# Side-chain replacements in a minibinder against a Bacillota phosphoesterase

Target phosphoesterase: MRILVISDTHKRIKHVMDLMEGDHRFDRIFHLGDLVRDAHDIESLFDIPIDYVAGNCDWGEINVPTEKVVFIQGKKILLTHGHHYYVKHGTNMLKALAKKENYDIILYGHTHMAHEEYEGKCLILNPGSISSPRDGVASFGVLNIDEDGKIHTNIARIS

Starting binder, 65 residues: SEEAEGMTPEELQRRMEELEREFERYYEENPEYFQNPNAEPGPEGERIERFFFELIDYRRALQRQ

Predicted complex (target, then binder):
Amino acid sequence: MRILVISDTHKRIKHVMDLMEGDHRFDRIFHLGDLVRDAHDIESLFDIPIDYVAGNCDWGEINVPTEKVVFIQGKKILLTHGHHYYVKHGTNMLKALAKKENYDIILYGHTHMAHEEYEGKCLILNPGSISSPRDGVASFGVLNIDEDGKIHTNIARIS
Amino acid sequence: SEEAEGMTPEELQRRMEELEREFERYYEENPEYFQNPNAEPGPEGERIERFFFELIDYRRALQRQ
């Protein structure tokens, strides 16, 4: 299972369109919010399964949850924008959550900065922003989970 | 929590807002916990985490409305 992980697209999906039209092959997309409308646009263009959650700028998306739990190849994955977990102040709340609720993967956004770390077995990953990076380099995540549940991740840079 | 499950949407919203304000105070008063993500939490960090999980429980209950 090869998954595109994106966040904080903020009305600009050009790079996502380039990825989907190129040689990349993704089985599904995780969109971590800001903006859910961008996830809808991507879904309408590519007919690919997409999971998405609402970010802090998605106040009008009343039917979209701010977090979602997904199971892939026996891995428990939390999708969150991260604003409710105070991720602009570091990852301590996500680490506490990883231990308490036994996640294998926590995917978050909000900071517009790519980040990857482990808390025990739990991967905590921010793909950064593919369109509006705070660290000057657009980025996205690629998450591979094989049939045995082995996790492989990469944060790819653009431009 | 079980307490959050017995509340109306208005009670959940009010309690969540109270907890959010209180958590912001914890952030301001406990810079060492937030500035050192690799340190063990200690007693104060554990208290912050318990409070934070209460906040999360109320937020999740509200979203199930």
């Amino acid at each position: 299972m090869r998954i595109l992980v994106i966040s904080d697209t903020h009305k600009r999906i050009k790079h996502v369109m380039d990825l989907m039209e190129g040689d990349h092959r993704f089985d599904r997309i995780f969109h971590l919010g800001d903006l859910v409308r961008d996830a809808h646009d991507i879904e309408s263009l590519f007919d690919i399964p997409i999971d998405y959650v609402a970010g802090n700028c998605d106040w009008g998306e009343i039917n979209v949850p701010t977090e979602k739990v997904v199971f892939i190849q026996g891995k428990k994955i939390l999708l969150t924008h991260g604003h409710h977990y105070y991720v602009k102040h570091g990852t301590n709340m996500l680490k506490a959550l990883a231990k308490k609720e036994n996640y294998d993967i926590i995917l978050y956004g909000h900071t517009h900065m790519a980040h990857e770390e482990y808390e025990g077995k739990c991967l905590i990953l921010n793909p950064g922003s593919i369109s509006s990076p705070r660290d000057g380099v657009a980025s996205f995540g690629v998450l591979n989970i094989d049939e045995d549940g082995k996790i492989h991740t990469n944060i790819a840079r653009i431009s | 929590s079980e307490e959050a499950e017995g509340m109306t949407p208005e009670e959940l919203q009010r309690r969540m807002e109270e907890l959010e304000r209180e958590f912001e105070r914890y952030y301001e008063e406990n810079p060492e916990y937030f500035q050192n993500p690799n340190a063990e939490p200690g007693p104060e960090g554990e208290r912050i985490e318990r409070f934070f999980f209460e906040l999360i429980d109320y937020r999740r209950a509200l979203q199930r409305q």

The site on the target centered on a helical stretch bearing H89, N92, M93, K95, A96, L97, K99, K100 and E101. It also included the loop residues H84, Y85, Y86 and T66, and the strand residue E67. The binder approached it with three helices and a connecting loop.

All structures and binding effects described here were predicted by a model, and none should be taken as an experimental result. Each variant carried one replacement and was compared with the reference, meaning the best design up to that point.

## Helix 3 and the target's H84 loop

The thing to know about E54V is that it strengthened the predicted interaction with the target. Neither glutamate nor valine at this helix 3 position made a steady target contact, and binder R60 lost its hydrogen bond to target Y85. The contacts therefore did not explain the gain. E54V was carried forward as the new reference.

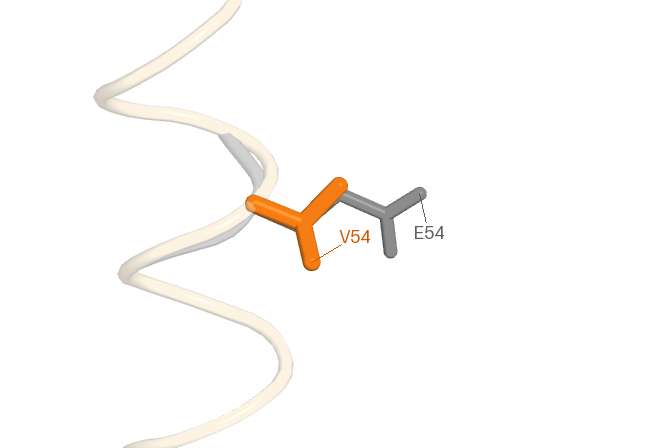
Close-up of E54V, with no target residue near enough to draw; in the close-ups, the old side chain is gray, the new one orange and target residues blue. These views use one predicted model apiece and draw its polar contacts as dashes; only those that persist from model to model count as bonds in the text.

Think of L55Y as a downgrade to predicted binding. The leucine, also on helix 3, had only grazed target Y86, and the tyrosine brushed both H84 and Y86. The larger ring may have been awkward to accommodate beside this loop. Leucine stayed.

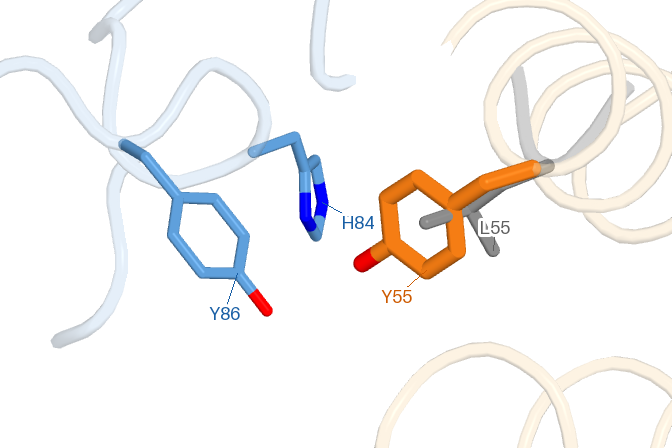
Close-up of L55Y with target H84 and Y86.

The verdict on R59S was reduced binding in the model. One turn further along the helix, arginine had lain against target H84 and hydrogen-bonded to it, whereas serine made only glancing contact. Serine can form hydrogen bonds too, but it was probably too short to do so here. Arginine was retained.

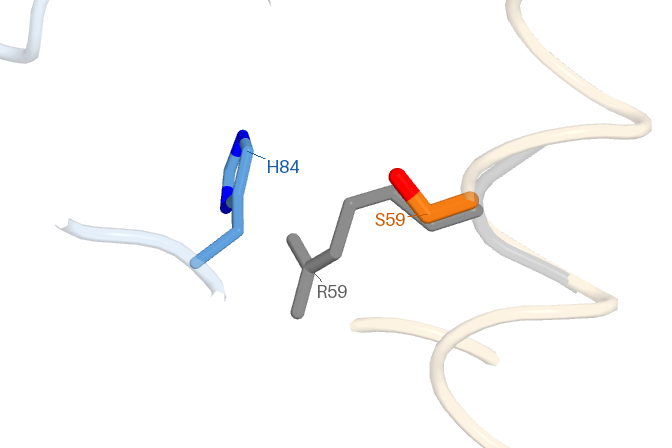
Close-up of R59S with target H84.

## The surface around target M93

For variant F23D, predicted target affinity was far lower than for the reference. The phenylalanine on helix 1 had rested against target Y86 and M93. With aspartate, the model could not place the binder reliably. A likely reason is that a small, charged group neither covers a nonpolar surface nor readily gives up its surrounding water. The variant was dropped.

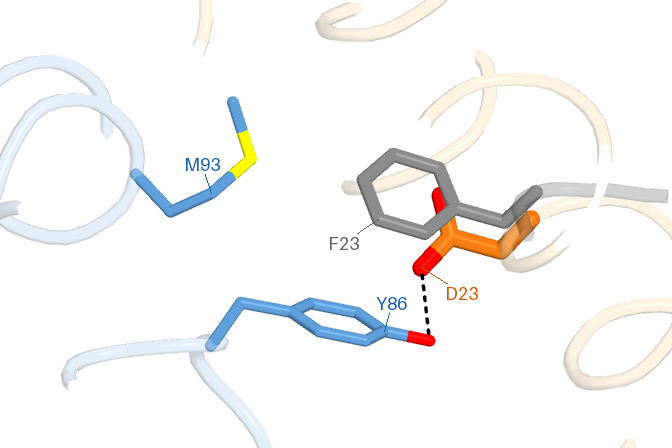
Close-up of F23D with target Y86 and M93.

The F52W variant was predicted to be a much weaker binder than the reference. From helix 3, phenylalanine had nestled against target Y85, Y86 and M93, while tryptophan gave no trustworthy bound arrangement. Both side chains are aromatic, so the result suggested a space with strict demands on size and shape. F52 stayed.

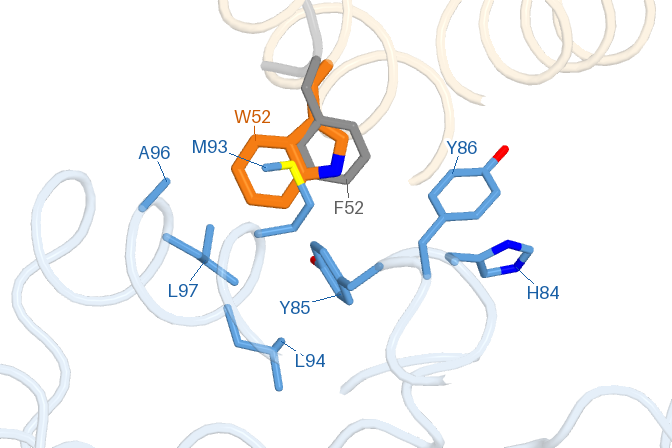
Close-up of F52W with nearby target residues, including Y85, Y86 and M93.

## Helix 2 and the following loop

Per the model, F34H probably did not alter affinity appreciably. On helix 2, phenylalanine had touched target M93, and histidine leaned against H89 instead. Binder Y27 also lost its hydrogen bond to H89. Either these contacts mattered little or the changes offset one another. The reference was unchanged.

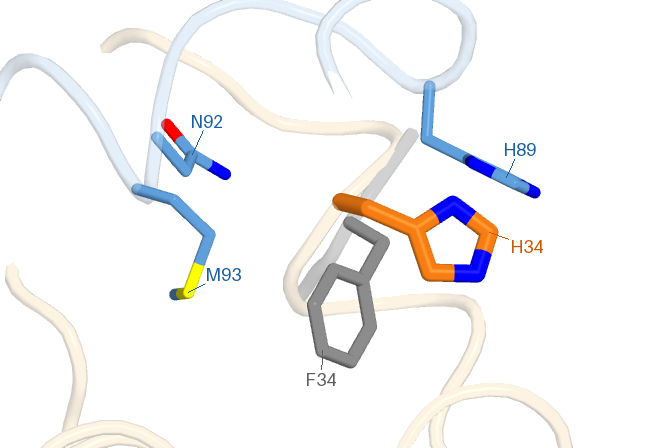
Close-up of F34H with target H89, N92 and M93.

The thing to know about P37N is that it left the predicted interaction about where it was. This loop position kept its backbone hydrogen bond to target K95, and asparagine added hydrogen bonds to target T91, including its backbone. New polar contacts may bring little net benefit when they merely replace bonds to water. Proline was kept.

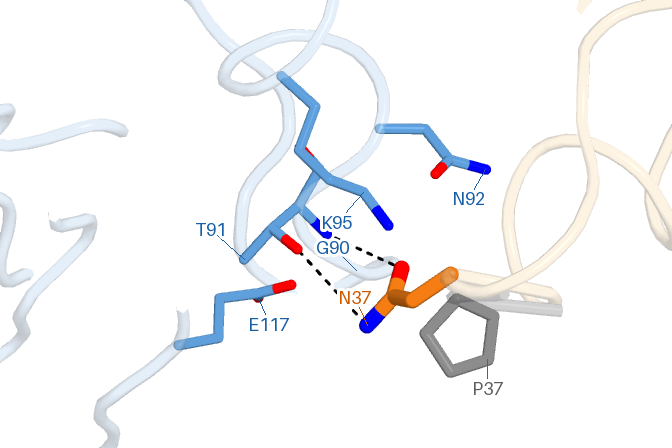
Close-up of P37N with nearby target residues, including T91 and K95.

## Position 16 on helix 1

Think of M16L as an upgrade to predicted binding. Neither residue contacted the target steadily, although the hydrogen bond from binder R60 to target Y85 returned. Leucine favors helices and is less flexible than methionine, so it may have steadied the binder, but the contacts did not establish a cause. The reference now carried E54V and M16L.

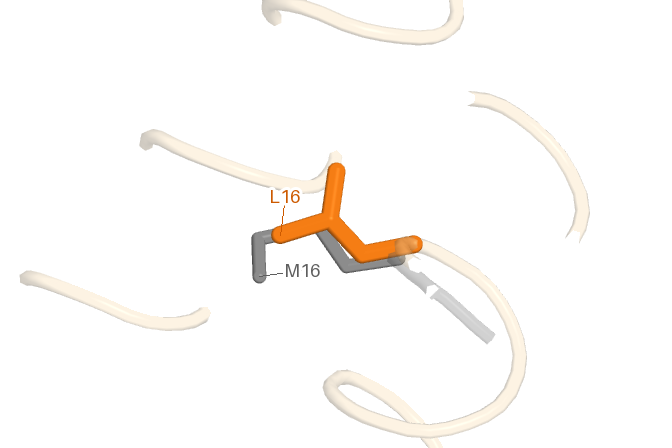
Close-up of M16L, with no target residue near enough to draw.

## The middle of helix 3

The verdict on F52N was sharply reduced binding in the model. Of phenylalanine's target partners, Y85, Y86 and M93, asparagine kept only M93. Binder F34 gained contact with target H89, while R60 lost its bond to Y85. A small polar amide seemed a poor substitute for a broad nonpolar ring, and it was not adopted.

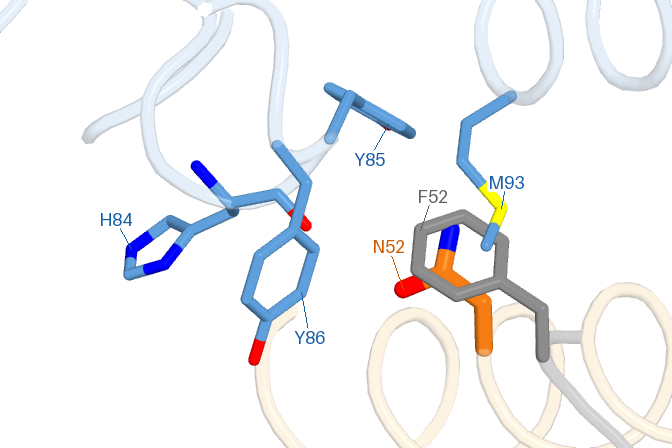
Close-up of F52N with target H84, Y85, Y86 and M93.

For variant F52L, computed affinity was far below that of the reference. Leucine still reached target Y85 and M93 but missed Y86. Elsewhere, binder F23 lost M93 and R60 lost its bond to Y85, while F34 met M93 and N36 gained a backbone hydrogen bond with target N92. Hydrophobicity alone apparently could not replace the shape of phenylalanine, which stayed.

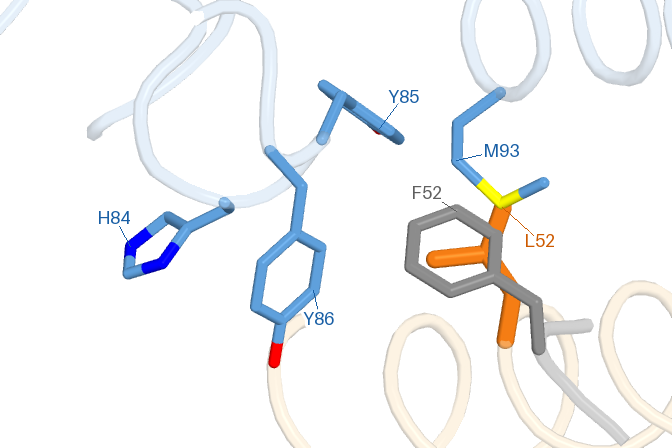
Close-up of F52L with target H84, Y85, Y86 and M93.

The F53Q variant was expected to bind much more weakly than the reference. Phenylalanine had covered target A96, L97 and K100, whereas glutamine touched and hydrogen-bonded to K100 alone. The binder shifted on the target: its F23 and Y33 left M93, and its Y27 lost the bond to H89. New contacts, including a hydrogen bond from binder E20 to target Y86 and a salt bridge from E49 to target K99, evidently did not make up for the lost nonpolar packing. F53 was retained.

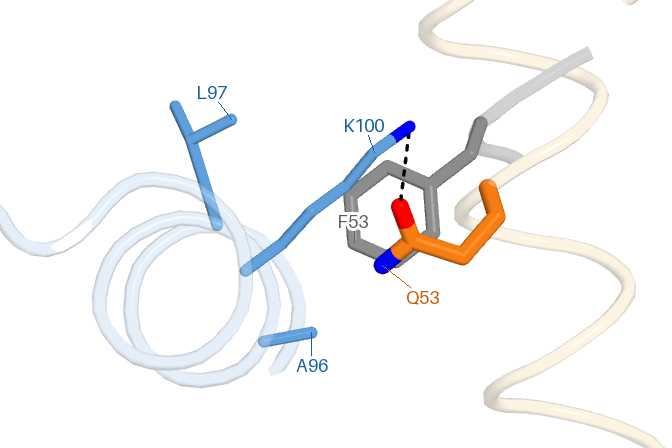
Close-up of F53Q with target A96, L97 and K100.

## Contacts around the central patch

Per the model, P37N probably made little difference to affinity in the reference carrying M16L either. The backbone hydrogen bond to target K95 persisted, but this time the bonds to T91 did not appear. A contact made through the backbone can survive a change of side chain, which fitted both results. Proline again stayed.

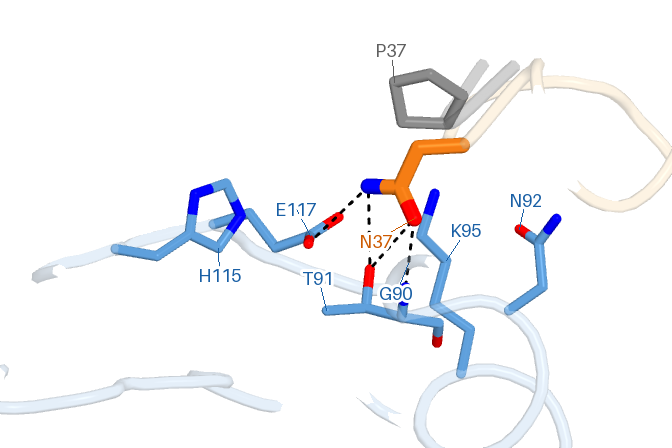
Close-up of P37N with nearby target residues, including T91, N92 and K95.

The thing to know about E49T is that it greatly weakened the predicted interaction. Glutamate on helix 3 had lain against target A96, which threonine scarcely reached. Binder Y33 lost its packing against target N92 and R60 its bond to Y85, although F34 and N36 gained contacts with M93 and N92, respectively. Threonine's shorter reach and poorer fit to a helix could both have contributed. Glutamate was kept.

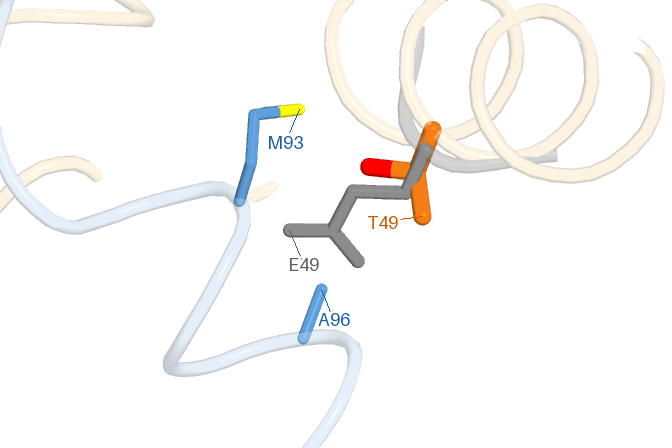
Close-up of E49T with target M93 and A96.

Think of R59A as a downgrade to modelled binding. Alanine lost both the packing and the hydrogen bond that arginine had made with target H84. Since alanine suits helices well, this result and the serine variant together pointed to the value of arginine's reach. R59 remained.

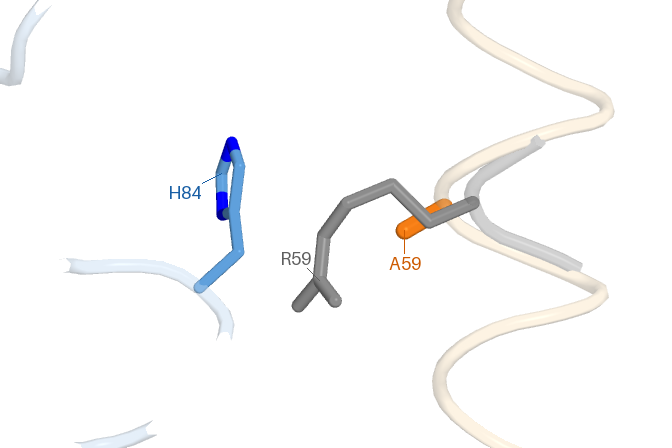
Close-up of R59A with target H84.

## Helix 1 and target H89

The verdict on Y27A was reduced binding, as predicted by the model. Tyrosine had rested against target H89 and hydrogen-bonded to it, while alanine made no lasting contact, and binder F34 picked up contact with H89. Because F34H had lost the Y27 hydrogen bond at no evident cost, the ring was probably the more important loss. Y27 stayed.

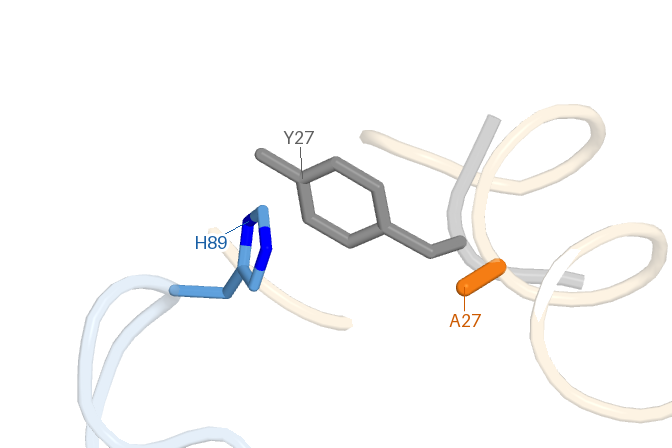
Close-up of Y27A with target H89.

For variant F23Y, predicted affinity was higher than for the reference. Tyrosine preserved the contacts with target Y86 and M93 and added both packing and a hydrogen bond with H89. In contrast to aspartate, it supplied a polar group while keeping the ring, which plausibly explained the gain.

The neighbors adjusted as well. Binder E49 formed a salt bridge with target K99, F52 exchanged Y85 for N92, and I56 gained M93. Binder Y27 gave up its hydrogen bond to H89, and Y33 left M93. F23Y joined E54V and M16L in the reference.

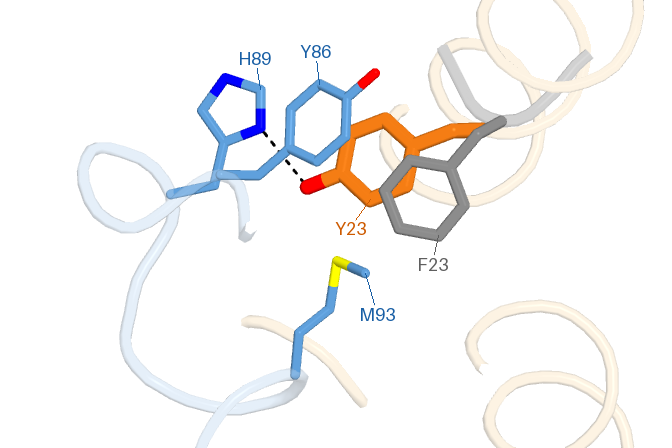
Close-up of F23Y with target Y86, H89 and M93.

## Helix 3 beside target Y86 and M93

The L55Y variant of this reference was predicted to be a weaker binder. Where leucine had only skimmed target Y86, tyrosine pressed against Y86 and M93 and hydrogen-bonded to the backbone of H84. However, binder Q63 lost its hydrogen bonds to target T66 and H84. Tyrosine had now fared worse in two backgrounds, suggesting that its bulk was hard to accommodate even when it made extra contacts. Leucine was retained.

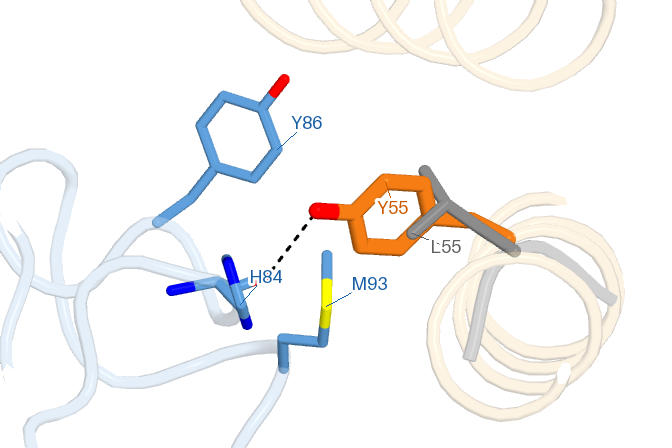
Close-up of L55Y with target H84, Y86 and M93.

Per the model, F52T probably lowered affinity substantially. In this reference, phenylalanine sat against target N92 and M93, and with threonine no dependable complex was predicted. Like the other replacements here, threonine presumably failed to reproduce the fit of the phenyl ring. F52 stayed.

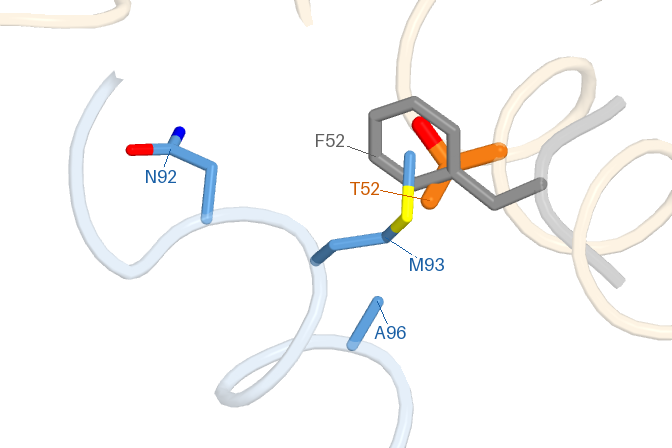
Close-up of F52T with target N92, M93 and A96.

## What this target wants from a binder

The best design combined M16L, F23Y and E54V. It was predicted to bind far better than the starting design, with a confidently modelled interface.

Final binder: SEEAEGMTPEELQRRLEELEREYERYYEENPEYFQNPNAEPGPEGERIERFFFVLIDYRRALQRQ

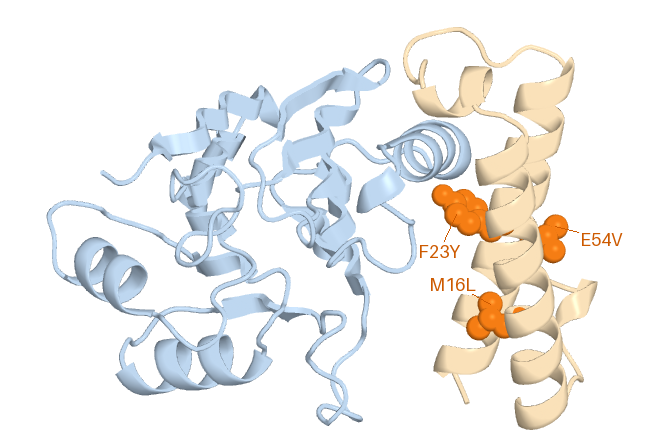
The whole final complex, with the target in pale blue, the binder in pale orange and the side chains that differ from the start as orange spheres.

The predictions favored an aromatic center. At binder position 23, tyrosine did best, covering target Y86 and M93 while hydrogen-bonding to H89. Position 27 benefited from a ring against H89. Position 52 called for phenylalanine beside M93, and position 53 for phenylalanine over A96, L97 and K100.

Around that center, the predictions favored long charged side chains: binder E49 near target A96 and K99, and R59 reaching H84. The final model also showed binder R60 forming salt bridges with target E67 and E101, I56 against Y85 and M93, Q63 bonded to T66 and H84, Y33 at N92, and N38 at K95, although none of these binder positions was varied. Away from direct contact, L16 and V54 were preferred for uncertain reasons, while positions 34 and 37 tolerated the replacements tried.

The predictions argued against small or polar substitutes for the central rings, either tryptophan or leucine at 52, short side chains at 49 and 59, and tyrosine at 55. An added hydrogen bond accompanied a predicted gain at position 23, where the existing packing was preserved, but extra hydrogen bonds alone did not ensure one.